Client: The target is the phosphoserine phosphatase RsbX from Actinomycetes, possibly one domain of it: MRDNGRFGPIEWAVAGRPRPGEHSCGDLPIAIQIDHDAALFGVLDGLGHGPEAARAAHIAVDVLKDACDERLEVLVQLCHRMLSGTRGVAMTLARIDFSAGGLCWTGVGNVAANLAAKAISGVRISSSVRLTAGIVGYRIPEVTPAKVVPIRAGDLLVIATDGITDDHLDHIDFAASATAIAEQILVKHAKDTDDAMVLAARHRGIST

The starting design is a 76-residue minibinder: SKIWRLEFAKFRYIAKIEINEKEIKQDRETLKTSSDGKARARATKQIPESKQLIKENKAKLKITIAALEAEIKKEQ

Structure prediction before any mutation:
């Protein structure tokens, strides 16, 4: 899968593929503009692999599209109810408020998200989402807190499933497009044993 | 389908109510135990906002449940 776009000041791209030998991918992205004020990004990892994992992830994407203006905590709770009887998903959601310059995010399971910036020494990770244990659709904690951190022009949000190696942020070309960054991470860091998905959202500082 | 859309709306209102109830519980605990002035100010402002949202969403939920029950009966 490949997709990309621009929501206000945010250039974004996704790159992903199913586990080698599988036709269906259990990892799915979401990228939605909420009016002209904000965007919702996320990556969902349907548990297991193959068609049943893909079905769980697709239901979650449909729920998120239909209720995208809700608070992240409400989105997690709603997905939890709507995914009952499926394999469930790990999910990480991030909303960027364009005018406030805020990134609000939350994660259940093992889908990593990091806010990265260019540094003299290479890449600086300014913030990472706090992941809570659970499976959306099966068992989530009573509280799935969402945290707000600042996001500025030049910052890069990266959301990656566990099919992407942990060192995927070691060598980011901040001169590249969001598409090139997402593709390079997938090609260099996707594991042969799993579905793999990465979303990159680059704050460009200029709407339009 | 119309039943699916009503069930989705029902669960959306339920989820919103549940999150507001949990936040009131957390905000009351903050006011009971925290000395952080920003956290206390946020809790004081948020409790009445959460209560109003619960009231509104319970009313919408009641209407949605009634509509869902009526639609299920039509299809029997």
């Amino acid at each position: 899968m490949r997709d990309n776009g621009r929501f206000g000041p945010i250039e974004w791209a996704v790159a992903g593929r199913p586990r080698p030998g599988e036709h269906s991918c259990g990892d799915l992205p979401i990228a939605i503009q909420i009016d002209h004020d904000a965007a919702l990004f996320g990556v969902l990892d349907g548990l297991g692999h193959g068609p049943e994992a893909a079905r769980a992830a697709h239901i979650a994407v449909d729920v998120l599209k239909d209720a995208c203006d809700e608070r992240l905590e409400v989105l997690v709770q709603l997905c939890h109810r709507m995914l009952s009887g499926t394999r469930g998903v790990a999910m990480t959601l991030a909303r960027i408020d364009f005018s406030a310059g805020g990134l609000c995010w939350t994660g259940v399971g093992n889908v990593a998200a990091n806010l990265a910036a260019k540094a003299i020494s290479g890449v600086r990770i300014s913030s990472s989402v706090r992941l809570t244990a659970g499976i959306v659709g099966y068992r989530i904690p009573e509280v799935t807190p969402a945290k707000v951190v600042p996001i500025r022009a030049g910052d890069l949000l990266v959301i990656a499933t566990d099919g992407i190696t942990d060192d995927h942020l070691d060598h980011i070309d901040f001169a590249a497009s969001a598409t090139a960054i997402a593709e390079q991470i997938l090609v260099k860091h996707a594991k042969d044993t799993d579905d793999a998905m990465v979303l990159a959202a680059r704050h460009r500082g200029i709407s339009t | 389908s119309k039943i699916w859309r009503l069930e989705f709306a029902k669960f959306r209102y339920i989820a919103k109510i549940e999150i507001n109830e949990k936040e009131i519980k957390q905000d009351r605990e903050t006011l009971k135990t925290s000395s952080d002035g920003k956290a206390r100010a946020r809790a004081t402002k948020q409790i009445p906002e959460s209560k109003q949202l619960i009231k509104e969403n319970k009313a919408k939920l009641k209407i949605t449940i009634a509509a869902l029950e009526a639609e299920i009966k039509k299809e029997q």

Where do they meet?

Consultant: The binder's first helix lies along a mostly helical stretch of the target. There the target offers hydrophobic Val63, Ala67, Val74, Leu78 and Met82, acidic Asp66, Asp69, Glu70 and Glu73, and Arg71, Gln77 and Arg81, with Glu142 on a separate loop. Every structure and outcome here is computed rather than measured.

Client: Does binding go down when the binder's Ile19 becomes Val?

Consultant: No, predicted binding goes up sharply, and Val19 enters the baseline. Both side chains rest against target Glu73, Val74 and Gln77. Elsewhere, binder Phe8 now reaches target Ala67, and binder Glu18 packs against target Gln77. The smaller valine may let the helix settle closer.

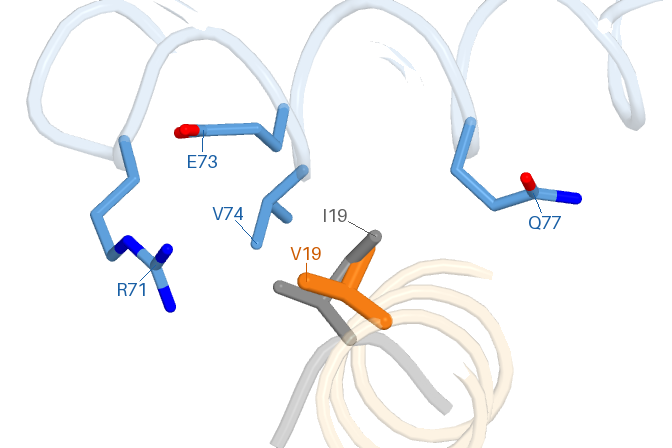
Ile19 to Val beside target Glu73, Val74 and Gln77, with the old side chain gray, the new orange and the target's residues blue. These views use one predicted model apiece and draw its polar contacts as dashes; the text goes by what most predictions agree on, which may be fewer bonds.

Client: What's the effect of Arg12 to Met?

Consultant: Negative, and strongly so in the prediction. Arginine forms salt bridges with the target's loop residues Asp69 and Glu70 and leans on its Ala67 and Leu78. With methionine, the binder cannot be placed reliably, plausibly because those charge pairs anchor it.

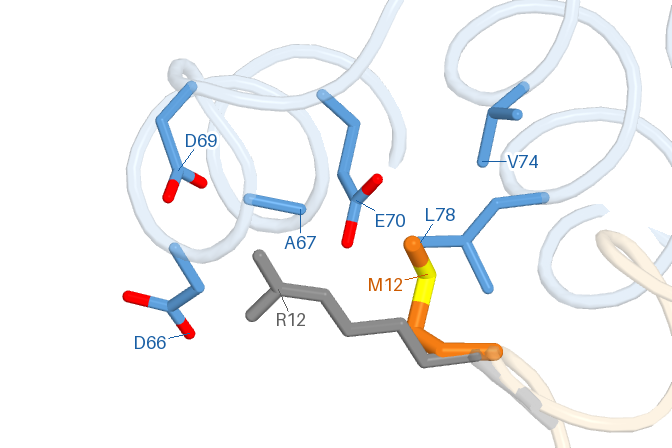
Arg12 to Met, overlaid on the baseline pose, near target Asp69, Glu70 and Leu78.

Client: Say what Ile14 to Ala does to the interaction.

Consultant: It loosens the modelled interaction, so Ile14 stays. Both residues touch target Arg81, leaving the drop unexplained by contacts. Alanine may cover less of that long side chain.

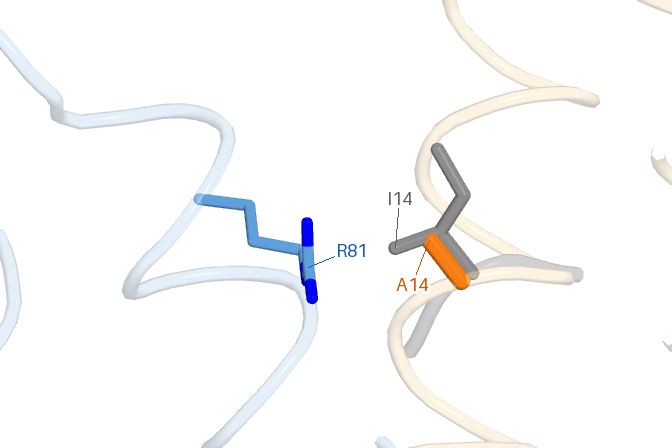
Ile14 to Ala beside target Arg81.

Client: Is Arg12 to Lys expected to enhance or reduce affinity?

Consultant: It is expected to reduce it. Lysine keeps the salt bridge to target Glu70 but loses the target's Asp69, Ala67 and Leu78. Positive charge alone seems insufficient: arginine's broad guanidinium group can span two acids where lysine engages one.

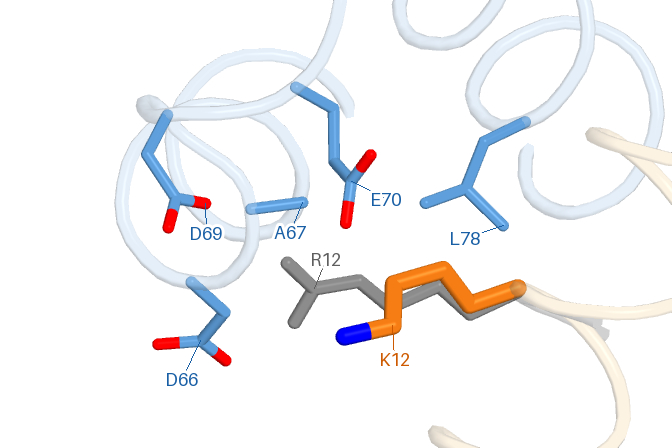
Arg12 to Lys near target Ala67, Asp69, Glu70 and Leu78.

Client: What's the binding outcome of Lys16 to His?

Consultant: A large predicted reduction. Histidine still lies against target Glu70 and Val74, but the salt bridge to Glu70 becomes a hydrogen bond, and binder Ile14 loses target Arg81. A shorter, mostly neutral side chain probably suits this acidic loop poorly.

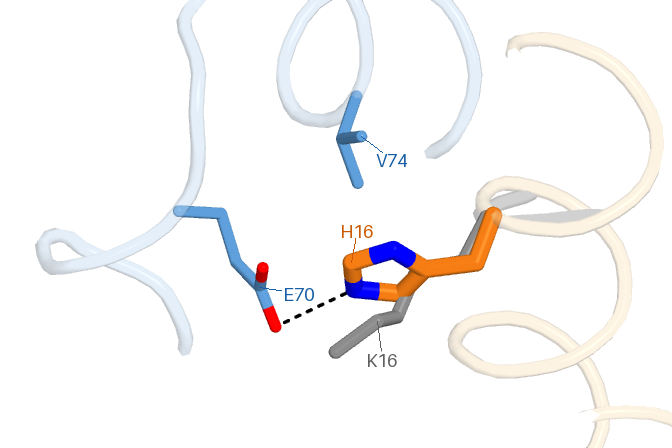
Lys16 to His beside target Glu70 and Val74.

Client: Rate Glu18 to Ile: helps, hurts or neutral?

Consultant: Neutral, as computed, so Glu18 stays. Isoleucine gives up the hydrogen bond to target Gln77 and the salt bridge to target Arg81, while still packing against Gln77. Binder Lys22 also loses its hydrogen bond to that glutamine. Either these polar links add little, or nonpolar contact compensates.

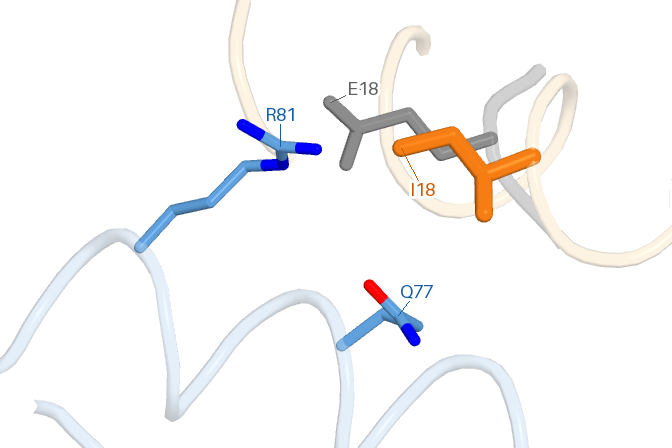
Glu18 to Ile beside target Gln77 and Arg81.

Client: After Lys25 to Tyr, does binding go down?

Consultant: No, predicted binding stays level, and the baseline keeps lysine. Either side chain only grazes target Glu142, so there seems little to lose.

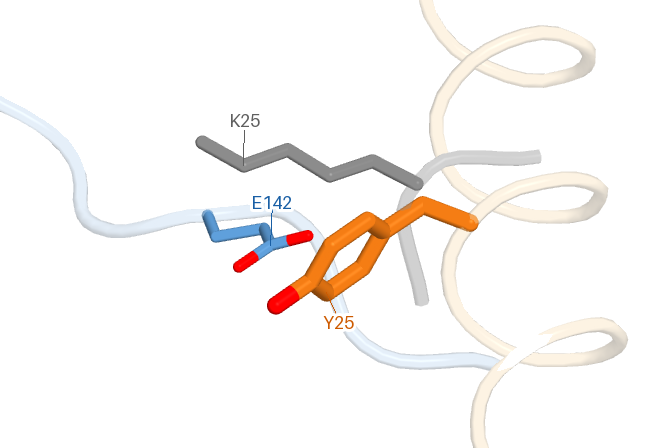
Lys25 to Tyr near target Glu142.

Client: Briefly, what's the effect of Glu18 to Pro?

Consultant: Negative, by prediction. Position 18 leaves the target's Gln77 and Arg81 and touches its Glu142. Other contacts shift too: binder Ala15 trades target Leu78 for Val74, and binder Phe8 loses target Ala67. Proline lacks the backbone hydrogen a helix needs, so it may distort this one.

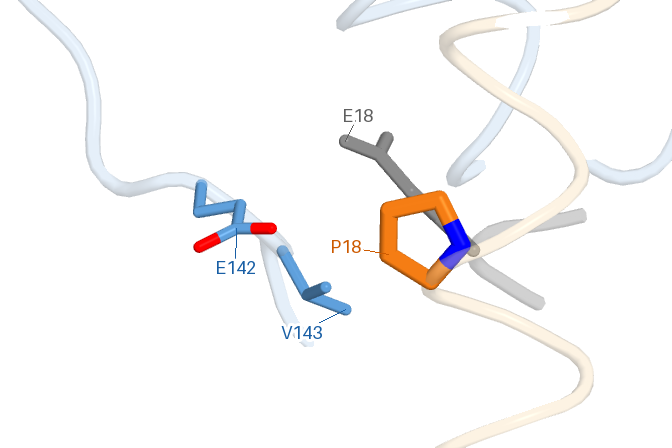
Glu18 to Pro near target Glu142 and Val143, with the old binder overlaid on the new pose.

Client: What does Lys16 to Arg do to the interaction?

Consultant: It tightens the predicted interaction, and Arg16 joins Val19 in the baseline. The salt bridge to target Glu70 and contact with target Val74 persist, while binder Phe11 loses target Arg81. The contacts don't explain the gain, though guanidinium may pair better with the carboxylate.

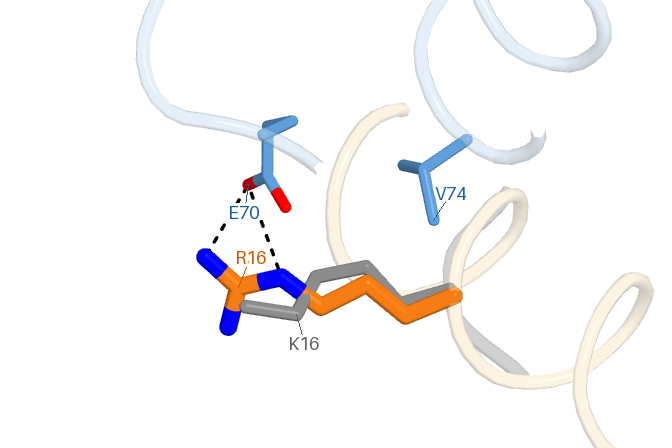
Lys16 to Arg beside target Glu70 and Val74.

Client: Should Arg12 to Glu enhance affinity or reduce it?

Consultant: It is expected to reduce it greatly. Where arginine bridges target Asp69 and Glu70, this substitution puts an acid beside two acids, and no dependable bound arrangement emerges. Repulsion probably compounds the loss of the bridges.

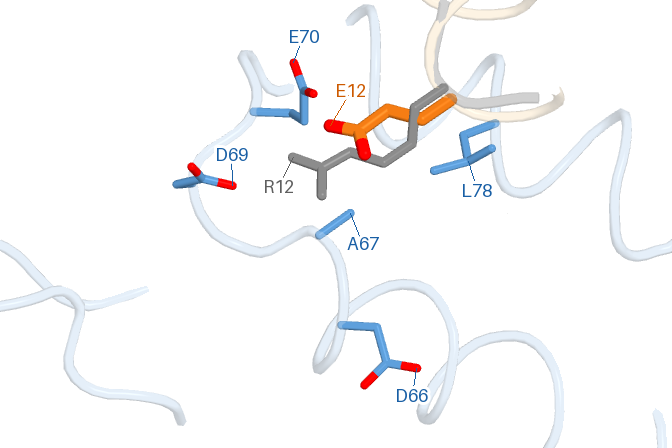
Arg12 to Glu, overlaid on the baseline pose, near target Asp66, Asp69 and Glu70.

Client: How does binding come out with Glu18 to Ser?

Consultant: A computed reduction. Serine hardly reaches target Gln77 and Arg81, both of which glutamate engages, although binder Trp4 gains contact with target Met82. Since isoleucine is tolerated in an earlier round, the position seems to need enough bulk to meet Gln77 more than it needs charge.

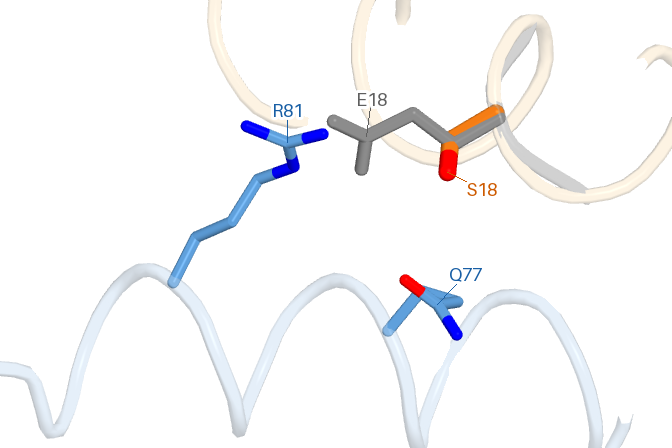
Glu18 to Ser near target Gln77 and Arg81.

Client: Does Val19 to Arg help, hurt or neither?

Consultant: It hurts predicted binding badly. Arginine gains a salt bridge to target Glu73, but approaches the target's positive Arg71 and leaves its Gln77. Binder Ala15 also comes away from target Gln77 and Leu78. With valine ahead of isoleucine too, this looks like a cramped spot.

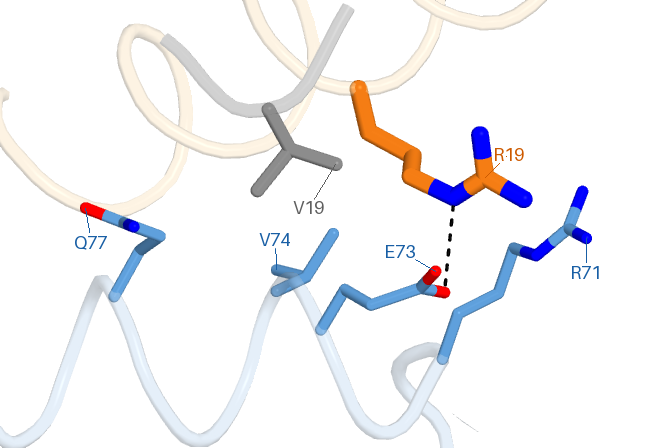
Val19 to Arg among target Arg71, Glu73, Val74 and Gln77.

Client: Does binding fall with Glu23 to Gln?

Consultant: No, it is predicted to stay level, and Glu23 remains. The salt bridge to target Arg71 becomes a hydrogen bond, while the like-charge encounter with target Glu73 disappears. Those effects may cancel, as may the contacts gained and lost elsewhere.

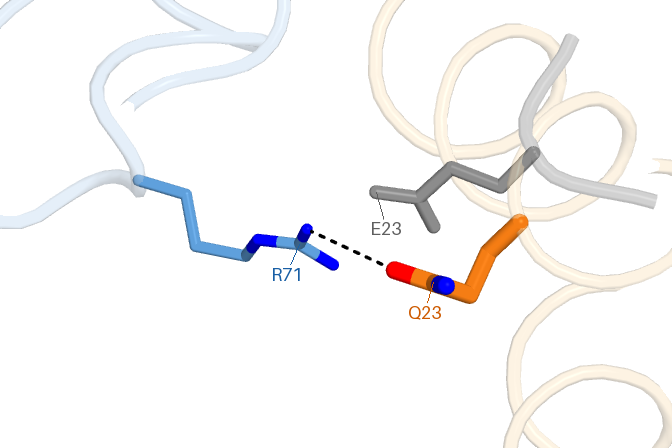
Glu23 to Gln beside target Arg71.

Client: What's the effect of Lys25 to Tyr on the baseline carrying Arg16?

Consultant: Neutral in the prediction, so lysine stays. Here it forms a salt bridge with target Glu142, whereas tyrosine makes no lasting contact with the target. That peripheral bridge apparently contributes little.

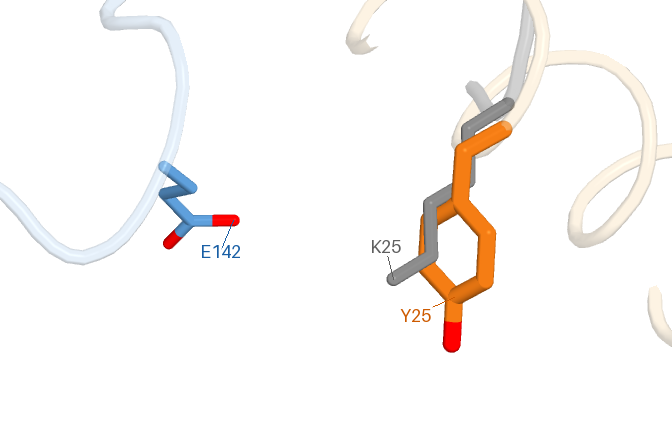
Lys25 to Tyr with target Glu142.

Client: Say what Lys22 to Tyr does to the interaction.

Consultant: It tightens the modelled interaction, and Tyr22 is carried forward. Lysine's hydrogen bonds to target Gln77 and the Glu142 backbone give way to a ring lying against target Glu142 and Val143. Binder Trp4 and Phe11 regain target Met82 and Arg81 respectively, while binder Glu18 and Val19 stop packing against Gln77. Broad aromatic contact with the loop may outweigh the losses.

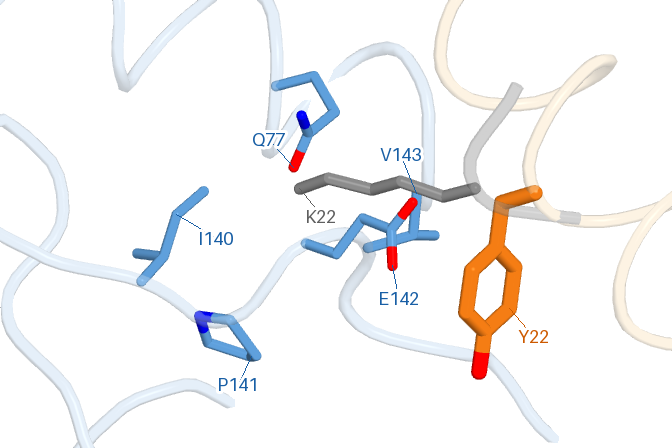
Lys22 to Tyr near target Gln77, Pro141, Glu142 and Val143.

Client: Which design is best overall?

Consultant: The one combining Ile19 to Val, Lys16 to Arg and Lys22 to Tyr. It ranks far above the start, with a confidently predicted interface: SKIWRLEFAKFRYIARIEVNEYEIKQDRETLKTSSDGKARARATKQIPESKQLIKENKAKLKITIAALEAEIKKEQ

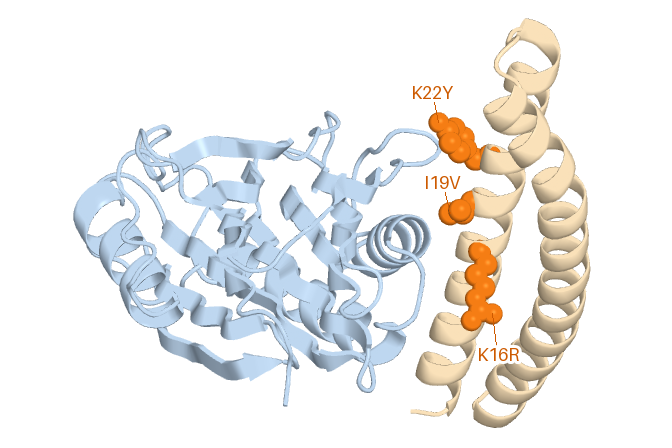
The final complex, with the target pale blue, the binder pale orange and the substituted Arg16, Val19 and Tyr22 side chains as orange spheres.

Client: What does this target want from a binder?

Consultant: The predictions favor a helix with arginines at 12 and 16 facing the target's acidic Asp69 and Glu70 loop, a compact valine at 19 against its Glu73 and Val74, and tyrosine at 22 against its Glu142 and Val143. They prefer isoleucine to alanine at binder position 14, accept glutamate or isoleucine at 18, and are indifferent to the substitutions tried at 23 and 25. Binder Trp4, Phe8, Phe11 and Ala15 cover the hydrophobic patch around target Leu78 and Met82, though no round tests them. The predictions disfavor replacing Arg12, even with lysine, along with histidine at 16, proline or serine at 18, and a long, positive side chain at 19.